Designing a minibinder against a flavin reductase family protein

A tryptophan in one of the target's loops is the most distinctive residue of this site on a flavin reductase family protein. It shares the surface with arginines, tyrosines and a helical stretch of small residues. The binder is a 64-residue miniprotein. Every structure here is computed, and every change in binding is a prediction rather than a measurement.

Target sequence: MKKKDEVSAFSYLDETIQRLSEPGLLLVSGNMKRANVMTIGWGLLGIFWSKPFFVVAVRPSRYTHKFIEKTRDFTVNVPGRGMEETVAYCGTVSGRDRDKFEERGLTMLPSRRVSSPIIEECIINYECRVAYKTIVNIEELSSSILSLCYPYGDYHTLYFGEILTVHADEKLK

Starting binder: MKTLREQVREALLEAPPNGFIEVHFRDRDGEPAVANFFKWDYDDDFIVDQLRKQASGDDIPFRV

Here is the predicted structure of the unmutated complex.
């Protein structure tokens, strides 16, 4: 088992944002009995309602959407070096008819604060509880974003996840 | 021979960070059409389904 230490919510903000861009981060929701993973390339971290938040966007067409709607929590898992192919697989392939954890050798571990598992192989794990969600309102989008990001509908649900705890590989110190 | 799904997966993998794939095809009226899909925003099931709804065939060239 990799050793991880609890850290402040934003101790690794730079690392998290950089890896959100490349190769992407792994979003997990469910429980130890059944969970789904997908790759995300969009997200926000910051202070909202006087608490640390990780905001993620998930289209209703993504299988993980059903899991977050049920659990109202999720984890965001920052991949380490050498995980690029696994991250690409999780972003490309739907989990509807397959177990991506088993197929890619991803180890689910129980989270400390939420029902959604964490991924052991990742270097940083964020455990988040959904405090608020909203579906992107097309009447409020700029016309350029609407045409660019929503030509087929499938409007994202934005999940405002209060960060309850963060654990990071002790080698990152 | 690669399936449409396999072509979509390969194109998404090869797309640059924060990039998209640009699919050029003929729509059901036979007219030139373009569809764009951002990396990690859509999975293969959605893209394949969307292309099949809009295109006149399964042999769809891809550009990144």
């Amino acid at each position: 088992m990799k050793k991880k230490d609890e850290v402040s919510a934003f101790s690794y903000l730079d690392e998290t944002i950089q890896r959100l861009s490349e190769p992407g981060l792994l979003l997990v929701s469910g429980n130890m009995k059944r969970a789904n993973v997908m790759t995300i390339g969009w997200g926000l971290l910051g202070i909202f309602w006087s608490k640390p938040f990780f905001v993620v966007a998930v289209r209703p067409s993504r299988y993980t959407h059903k899991f977050i709607e049920k659990t109202r929590d999720f984890t965001v898992n920052v991949p380490g070096r050498g995980m690029e192919e696994t991250v690409a697989y999780c972003g490309t392939v739907s989990g509807r008819d397959r177990d991506k954890f088993e197929e890619r050798g991803l180890t689910m571990l129980p989270s400390r604060r939420v029902s959604s598992p964490i991924i052991e192989e990742c270097i940083i794990n964020y455990e988040c509880r959904v405090a608020y969600k909203t579906i992107v309102n097309i009447e409020e989008l700029s016309s350029s974003i609407l045409s660019l990001c929503y030509p087929y509908g499938d409007y994202h649900t934005l999940y405002f996840g209060e960060i309850l705890t963060v654990h990071a590989d002790e080698k990152l110190k | 021979m690669k399936t449409l799904r396999e072509q979509v997966r390969e194109a998404l993998l090869e797309a640059p960070p924060n990039g998209f794939i640009e699919v050029h095809f003929r729509d059901r009226d036979g007219e030139p059409a373009v569809a764009n899909f951002f990396k990690w925003d859509y999975d293969d099931d959605f893209i394949v389904d969307q292309l099949r709804k809009q295109a006149s065939g399964d042999d769809i060239p891809f550009r990144v």

The binder's second strand presents F38 to that tryptophan, target W42, then runs into a loop carrying W40, D41 and Y42. Helices on either side also reach the target. Each trial makes one or more swaps in the parent, the best design so far, and is compared with it.

Trial 1. F38→Y + Y42→D is predicted to bind far more weakly. In the parent, F38 rests against target W42, L148 and C149, while binder Y42 hydrogen-bonds to target R59 and the C149 backbone. The variant cannot be placed reliably. A hydroxyl in a greasy patch or the lost loop ring could be responsible.

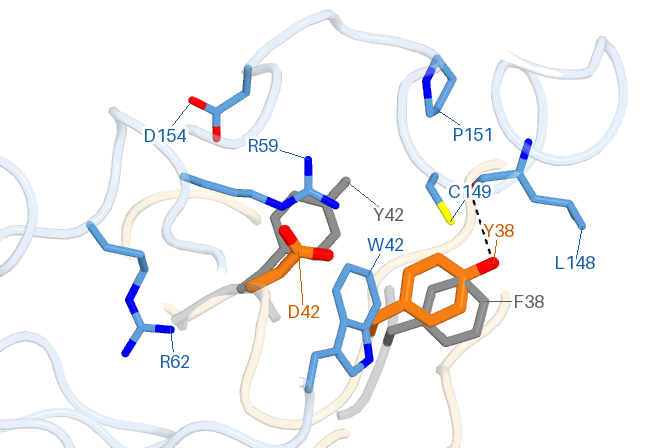
F38→Y + Y42→D, with old side chains gray, new ones orange and target residues, including W42, R59 and C149, blue. The close-ups each come from a single predicted structure, whose polar contacts are dashed; the text follows the consensus of the predictions, so the two can differ.

Trial 2. With W40→R + Q54→H, the modelled interface deteriorates sharply. Binder W40 lies against target T39, A88 and G91 and hydrogen-bonds to the P23 backbone, whereas Q54, in the binder's second helix, only grazes target Y152. No dependable complex emerges. Losing the tryptophan is the likelier cause, though the swaps are not separated here.

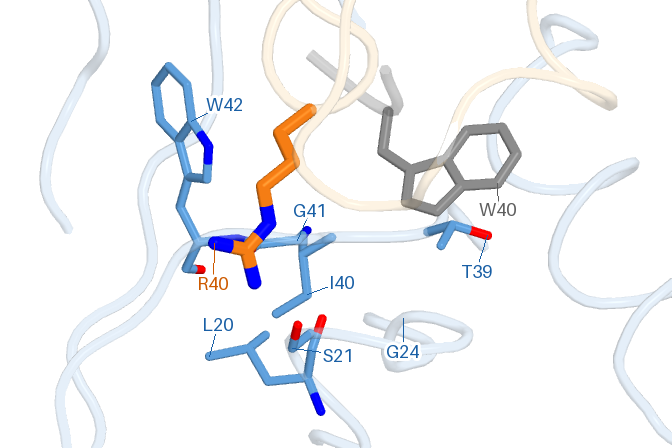
W40→R, overlaid on the parent's pose, near target T39, I40, G41 and W42.

Trial 3. W40→E alone makes predicted affinity far lower, and the binder's placement is again uncertain. Glutamate probably cannot replace the broad ring that covers the target's small, uncharged T39, A88 and G91.

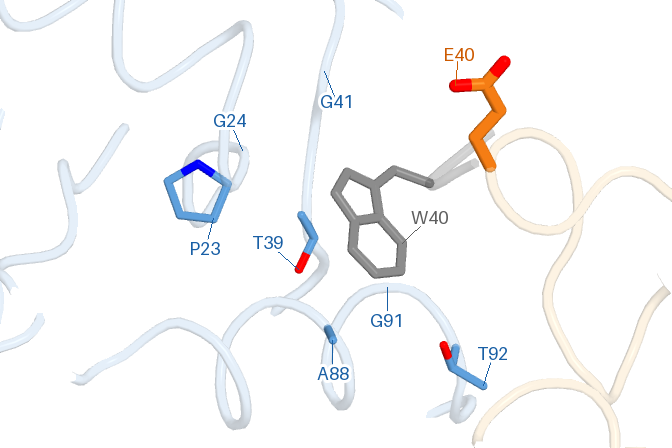
W40→E beside target P23, T39, A88 and G91.

Trial 4. D41→E + D44→A is predicted to bind more tightly. Binder E41 keeps the aspartate's salt bridge to target R59, hydrogen bond to H156 and contact with W42, and adds a backbone hydrogen bond to R59. In the second helix, A44 preserves the backbone bond to target T92, while binder D43 trades its salt bridge with target R62 for contact with T92. The longer acid may fit better, but neither swap is isolated. Both are carried forward.

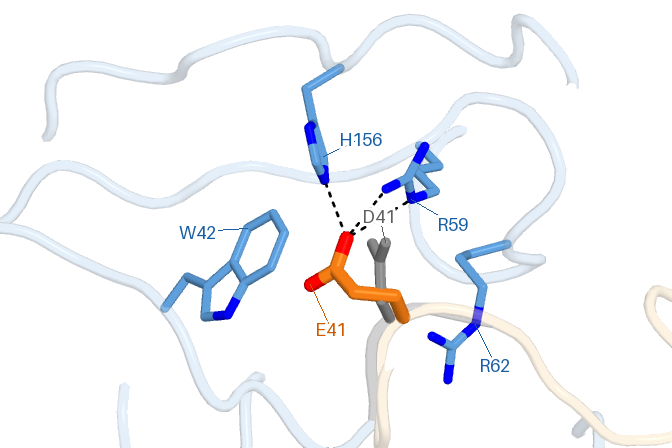
D41→E with target W42, R59, R62 and H156.

Trial 5. F37→V + E41→V is expected to hurt badly. The swaps remove a strand ring that touches target Y152 and the loop acid that pairs with target R59, leaving no trustworthy arrangement. Valine can neither match the ring's reach nor form a salt bridge, so either loss may matter.

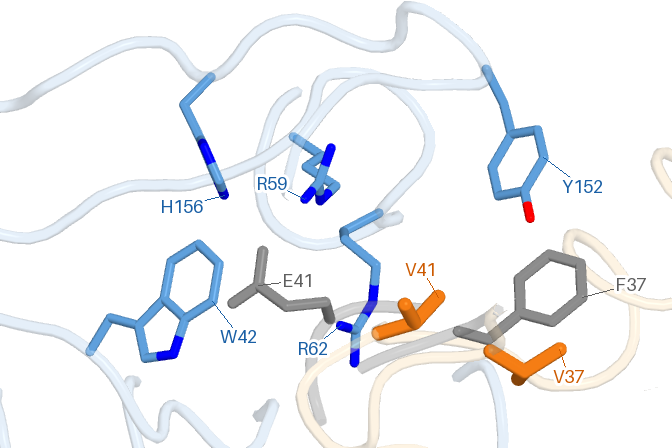
F37→V + E41→V, overlaid on the parent's pose, with target R59, Y152 and H156.

Trial 6. R9→W + L13→T is predicted to be neutral. In the binder's first helix, R9 sits near the like charge of target R104, and its replacement lies against target Y89, T92 and V93. Meanwhile, T13 gives up most of leucine's contact with target A88. Gain and loss may cancel, and the parent stays.

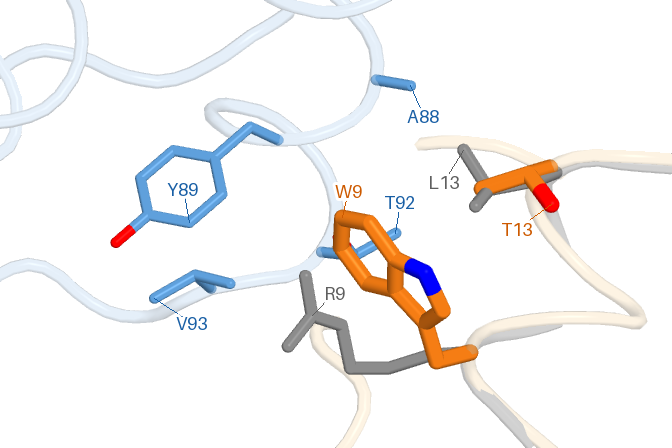
R9→W + L13→T facing target A88, Y89, T92 and V93.

Trial 7. F37→W lowers predicted affinity. The larger ring still meets target Y152, but binder Y42, F46 and Q50 all lose their contact with it. Tryptophan seems to disturb the group gathered around that tyrosine, and a new hydrogen bond from binder R9 to target T92 does not compensate.

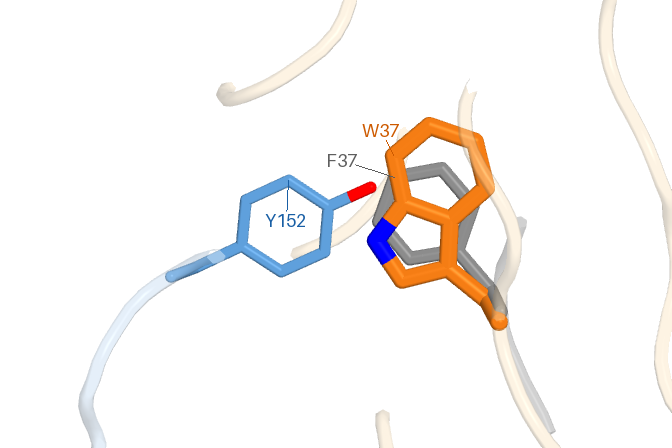
F37→W next to target Y152.

Trial 8. N36→M + E41→F is predicted to be strongly deleterious. On the strand, M36 keeps the backbone hydrogen bond to target Y152. F41 reaches target W42, L148 and C149 but forfeits the R59 salt bridge and H156 hydrogen bond, and binder F38 loses touch with target W42 and C149. The new ring appears to compete for F38's patch while abandoning the acid's polar partners.

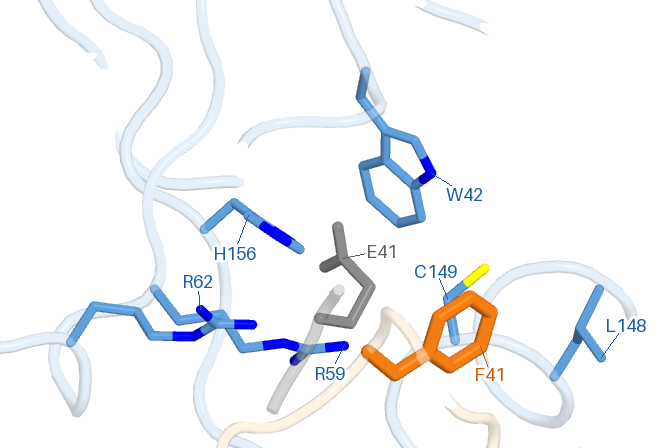
E41→F among target W42, R59, L148, C149 and H156.

Trial 9. After R26→T + F46→A, the modelled interface deteriorates. Position 26, on the first strand, has no lasting contact before or after. F46, in the second helix, leans on target S61, Y152 and D154, and alanine holds none of them. Binder Y42 also leaves Y152, so the missing ring is the more plausible cause.

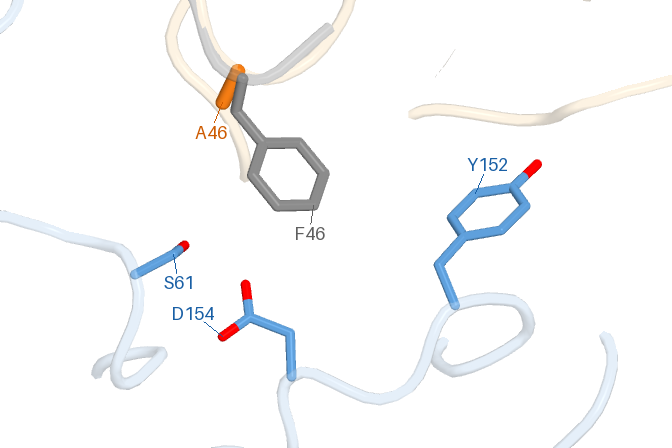
F46→A with target S61, Y152 and D154.

Trial 10. Y42→A is predicted to bind much more weakly. The parent's loop tyrosine hydrogen-bonds to target R59 and nestles against both R59 and Y152. Without it, the binder finds no convincing placement. This lone swap shows that the side chain matters to the prediction, but does not distinguish ring from hydroxyl.

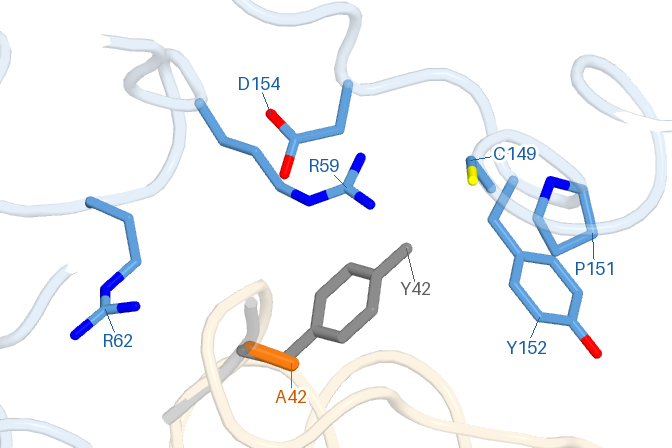
Y42→A near target R59, C149 and Y152.

Trial 11. With L13→I + N36→P, the modelled interface improves. I13 touches target A88 as leucine does, P36 retains the backbone hydrogen bond to target Y152, and binder R9 gains a hydrogen bond to target T92. Proline can still accept a bond through its carbonyl and may stiffen the strand, but such similar contacts do not settle the cause. Both swaps enter the parent.

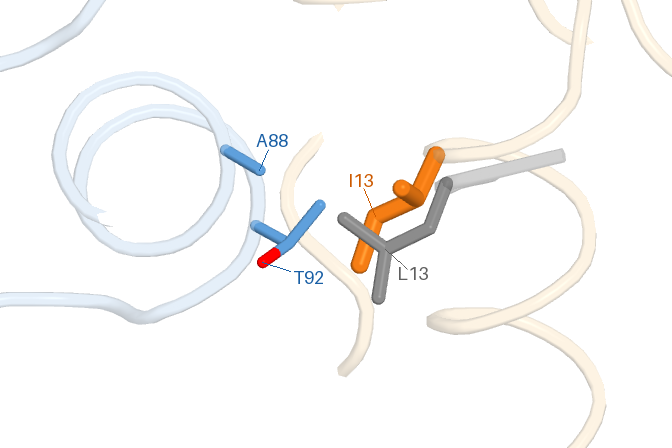
L13→I beside target A88 and T92.

Trial 12. P36→A + Y42→S is expected to hurt. A36 loses the backbone bond to target Y152, and S42 only brushes target R59, R62 and G91. Binder E41 also loses its salt bridge to R59, suggesting that the tyrosine helps organize its neighbour, although removing the proline may contribute.

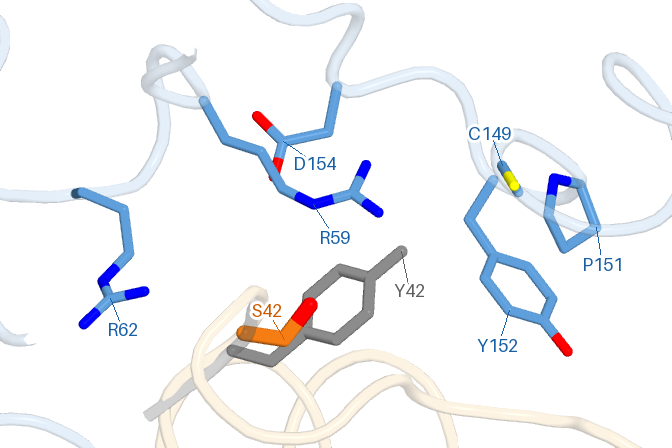
Y42→S with target R59, R62 and Y152.

Trial 13. For N18→Q, predicted affinity is higher. In this binder loop, asparagine hydrogen-bonds to target S21. Glutamine instead rests against S21 and hydrogen-bonds to target W42 and the G41 backbone. Its extra methylene probably brings the amide within reach of these partners. Binder F46 loses contact with target D154, but the variant becomes the parent.

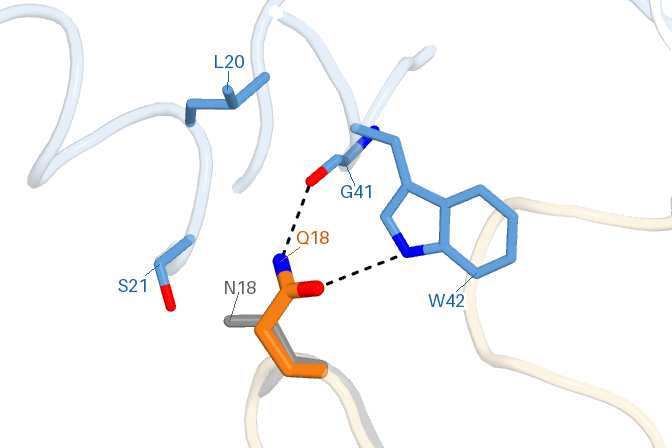
N18→Q among target L20, S21, G41 and W42.

Trial 14. W40→D + Y42→D gives far lower predicted affinity. The loop loses the ring over target T39 and A88 along with the ring against target R59 and Y152, and no reliable complex is modelled. Nearby target arginines apparently do not make acids adequate substitutes.

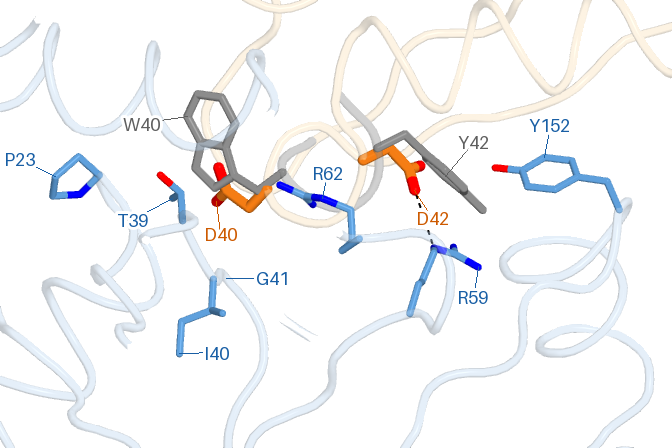
W40→D + Y42→D near target P23, T39, R59, R62 and Y152.

Trial 15. R28→K + D29→A leaves predicted binding essentially unchanged. Neither loop position engages the target consistently in either design, which probably explains why even removing a charge is tolerated. The parent is retained.

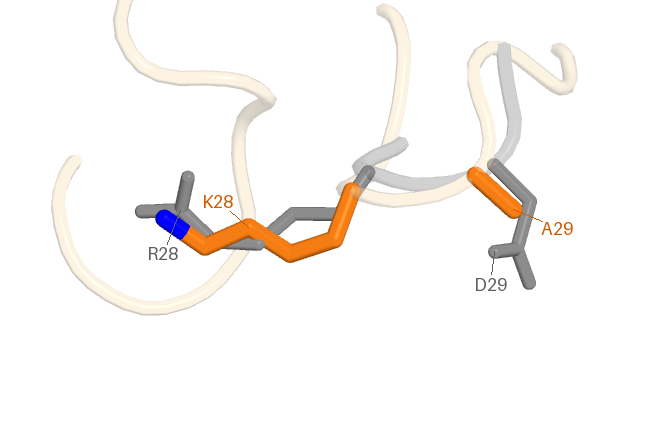
R28→K + D29→A, with no target residue close enough to draw.

Trial 16. I13→L + W40→D is predicted to be deleterious. L13 touches target A88 and now T92. D40 keeps contact with target T39 and the backbone bond to R62, but loses the P23 hydrogen bond and the cover over A88, G91 and T92. Binder Q18 also loses its bond to target W42. The missing ring is the likely cause, though the contacts do not explain why the setback is smaller than with W40→E.

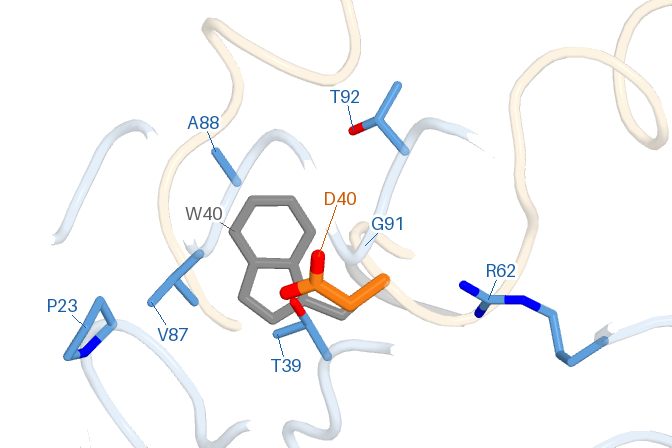
W40→D beside target P23, T39, R62 and A88.

Trial 17. L12→N + Q50→I is predicted to bind more weakly. N12, in the first helix, still meets target T92, and I50, in the second, still meets target Y152. Elsewhere, binder R9 lets go of target T92 and binder Q18 of target S21, while gains include a salt bridge from binder K39 to target E22. The cost may be indirect and cannot be assigned to either swap.

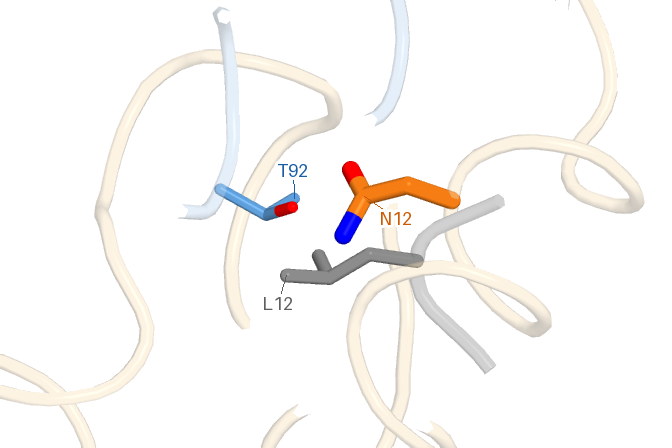
L12→N next to target T92.

Trial 18. With R28→K + A55→S, predicted affinity stays about the same. These conservative swaps lie in binder loops and make no persistent target contact before or after. Neither is kept.

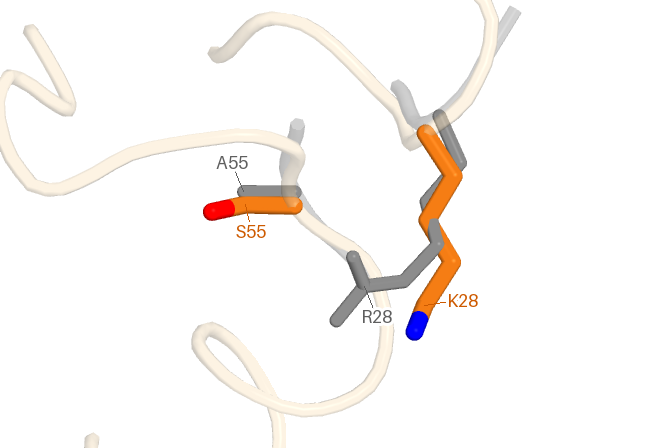
R28→K + A55→S, with no target residue within drawing range.

The best design comes from trial 13 and carries L13→I + N18→Q + N36→P + D41→E + D44→A. It is predicted to bind far more tightly than the start, and its interface is modelled with confidence.

Final binder: MKTLREQVREALIEAPPQGFIEVHFRDRDGEPAVAPFFKWEYDADFIVDQLRKQASGDDIPFRV

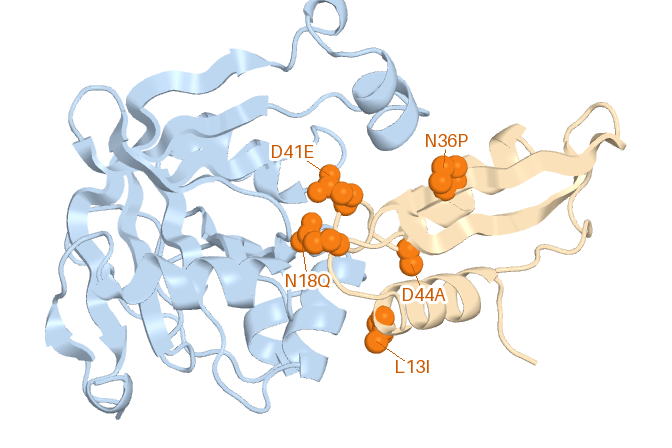
The final complex, with the target pale blue, the binder pale orange and side chains that differ from the start as orange spheres.

Against this target, the predictions favor a binder loop with an acid between two aromatic residues. W40 covers the small residues around target A88 and G91, E41 pairs with target R59 and H156, and Y42 spans target R59 and Y152. Around that loop, they favor keeping F38 against target W42, and F37 and F46 against target Y152, although F38 and F46 are only tested alongside other swaps. At binder position 18, glutamine's longer amide is preferred to asparagine's. I13 with P36, and E41 with A44, are supported only as pairs.

The changes to avoid, on these predictions, are a charged residue at binder position 40, a hydrophobic one at 41, a small or acidic one at 42 and a bulkier ring at 37. The swaps tried away from the interface, at 28, 29 and 55, offer no expected gain.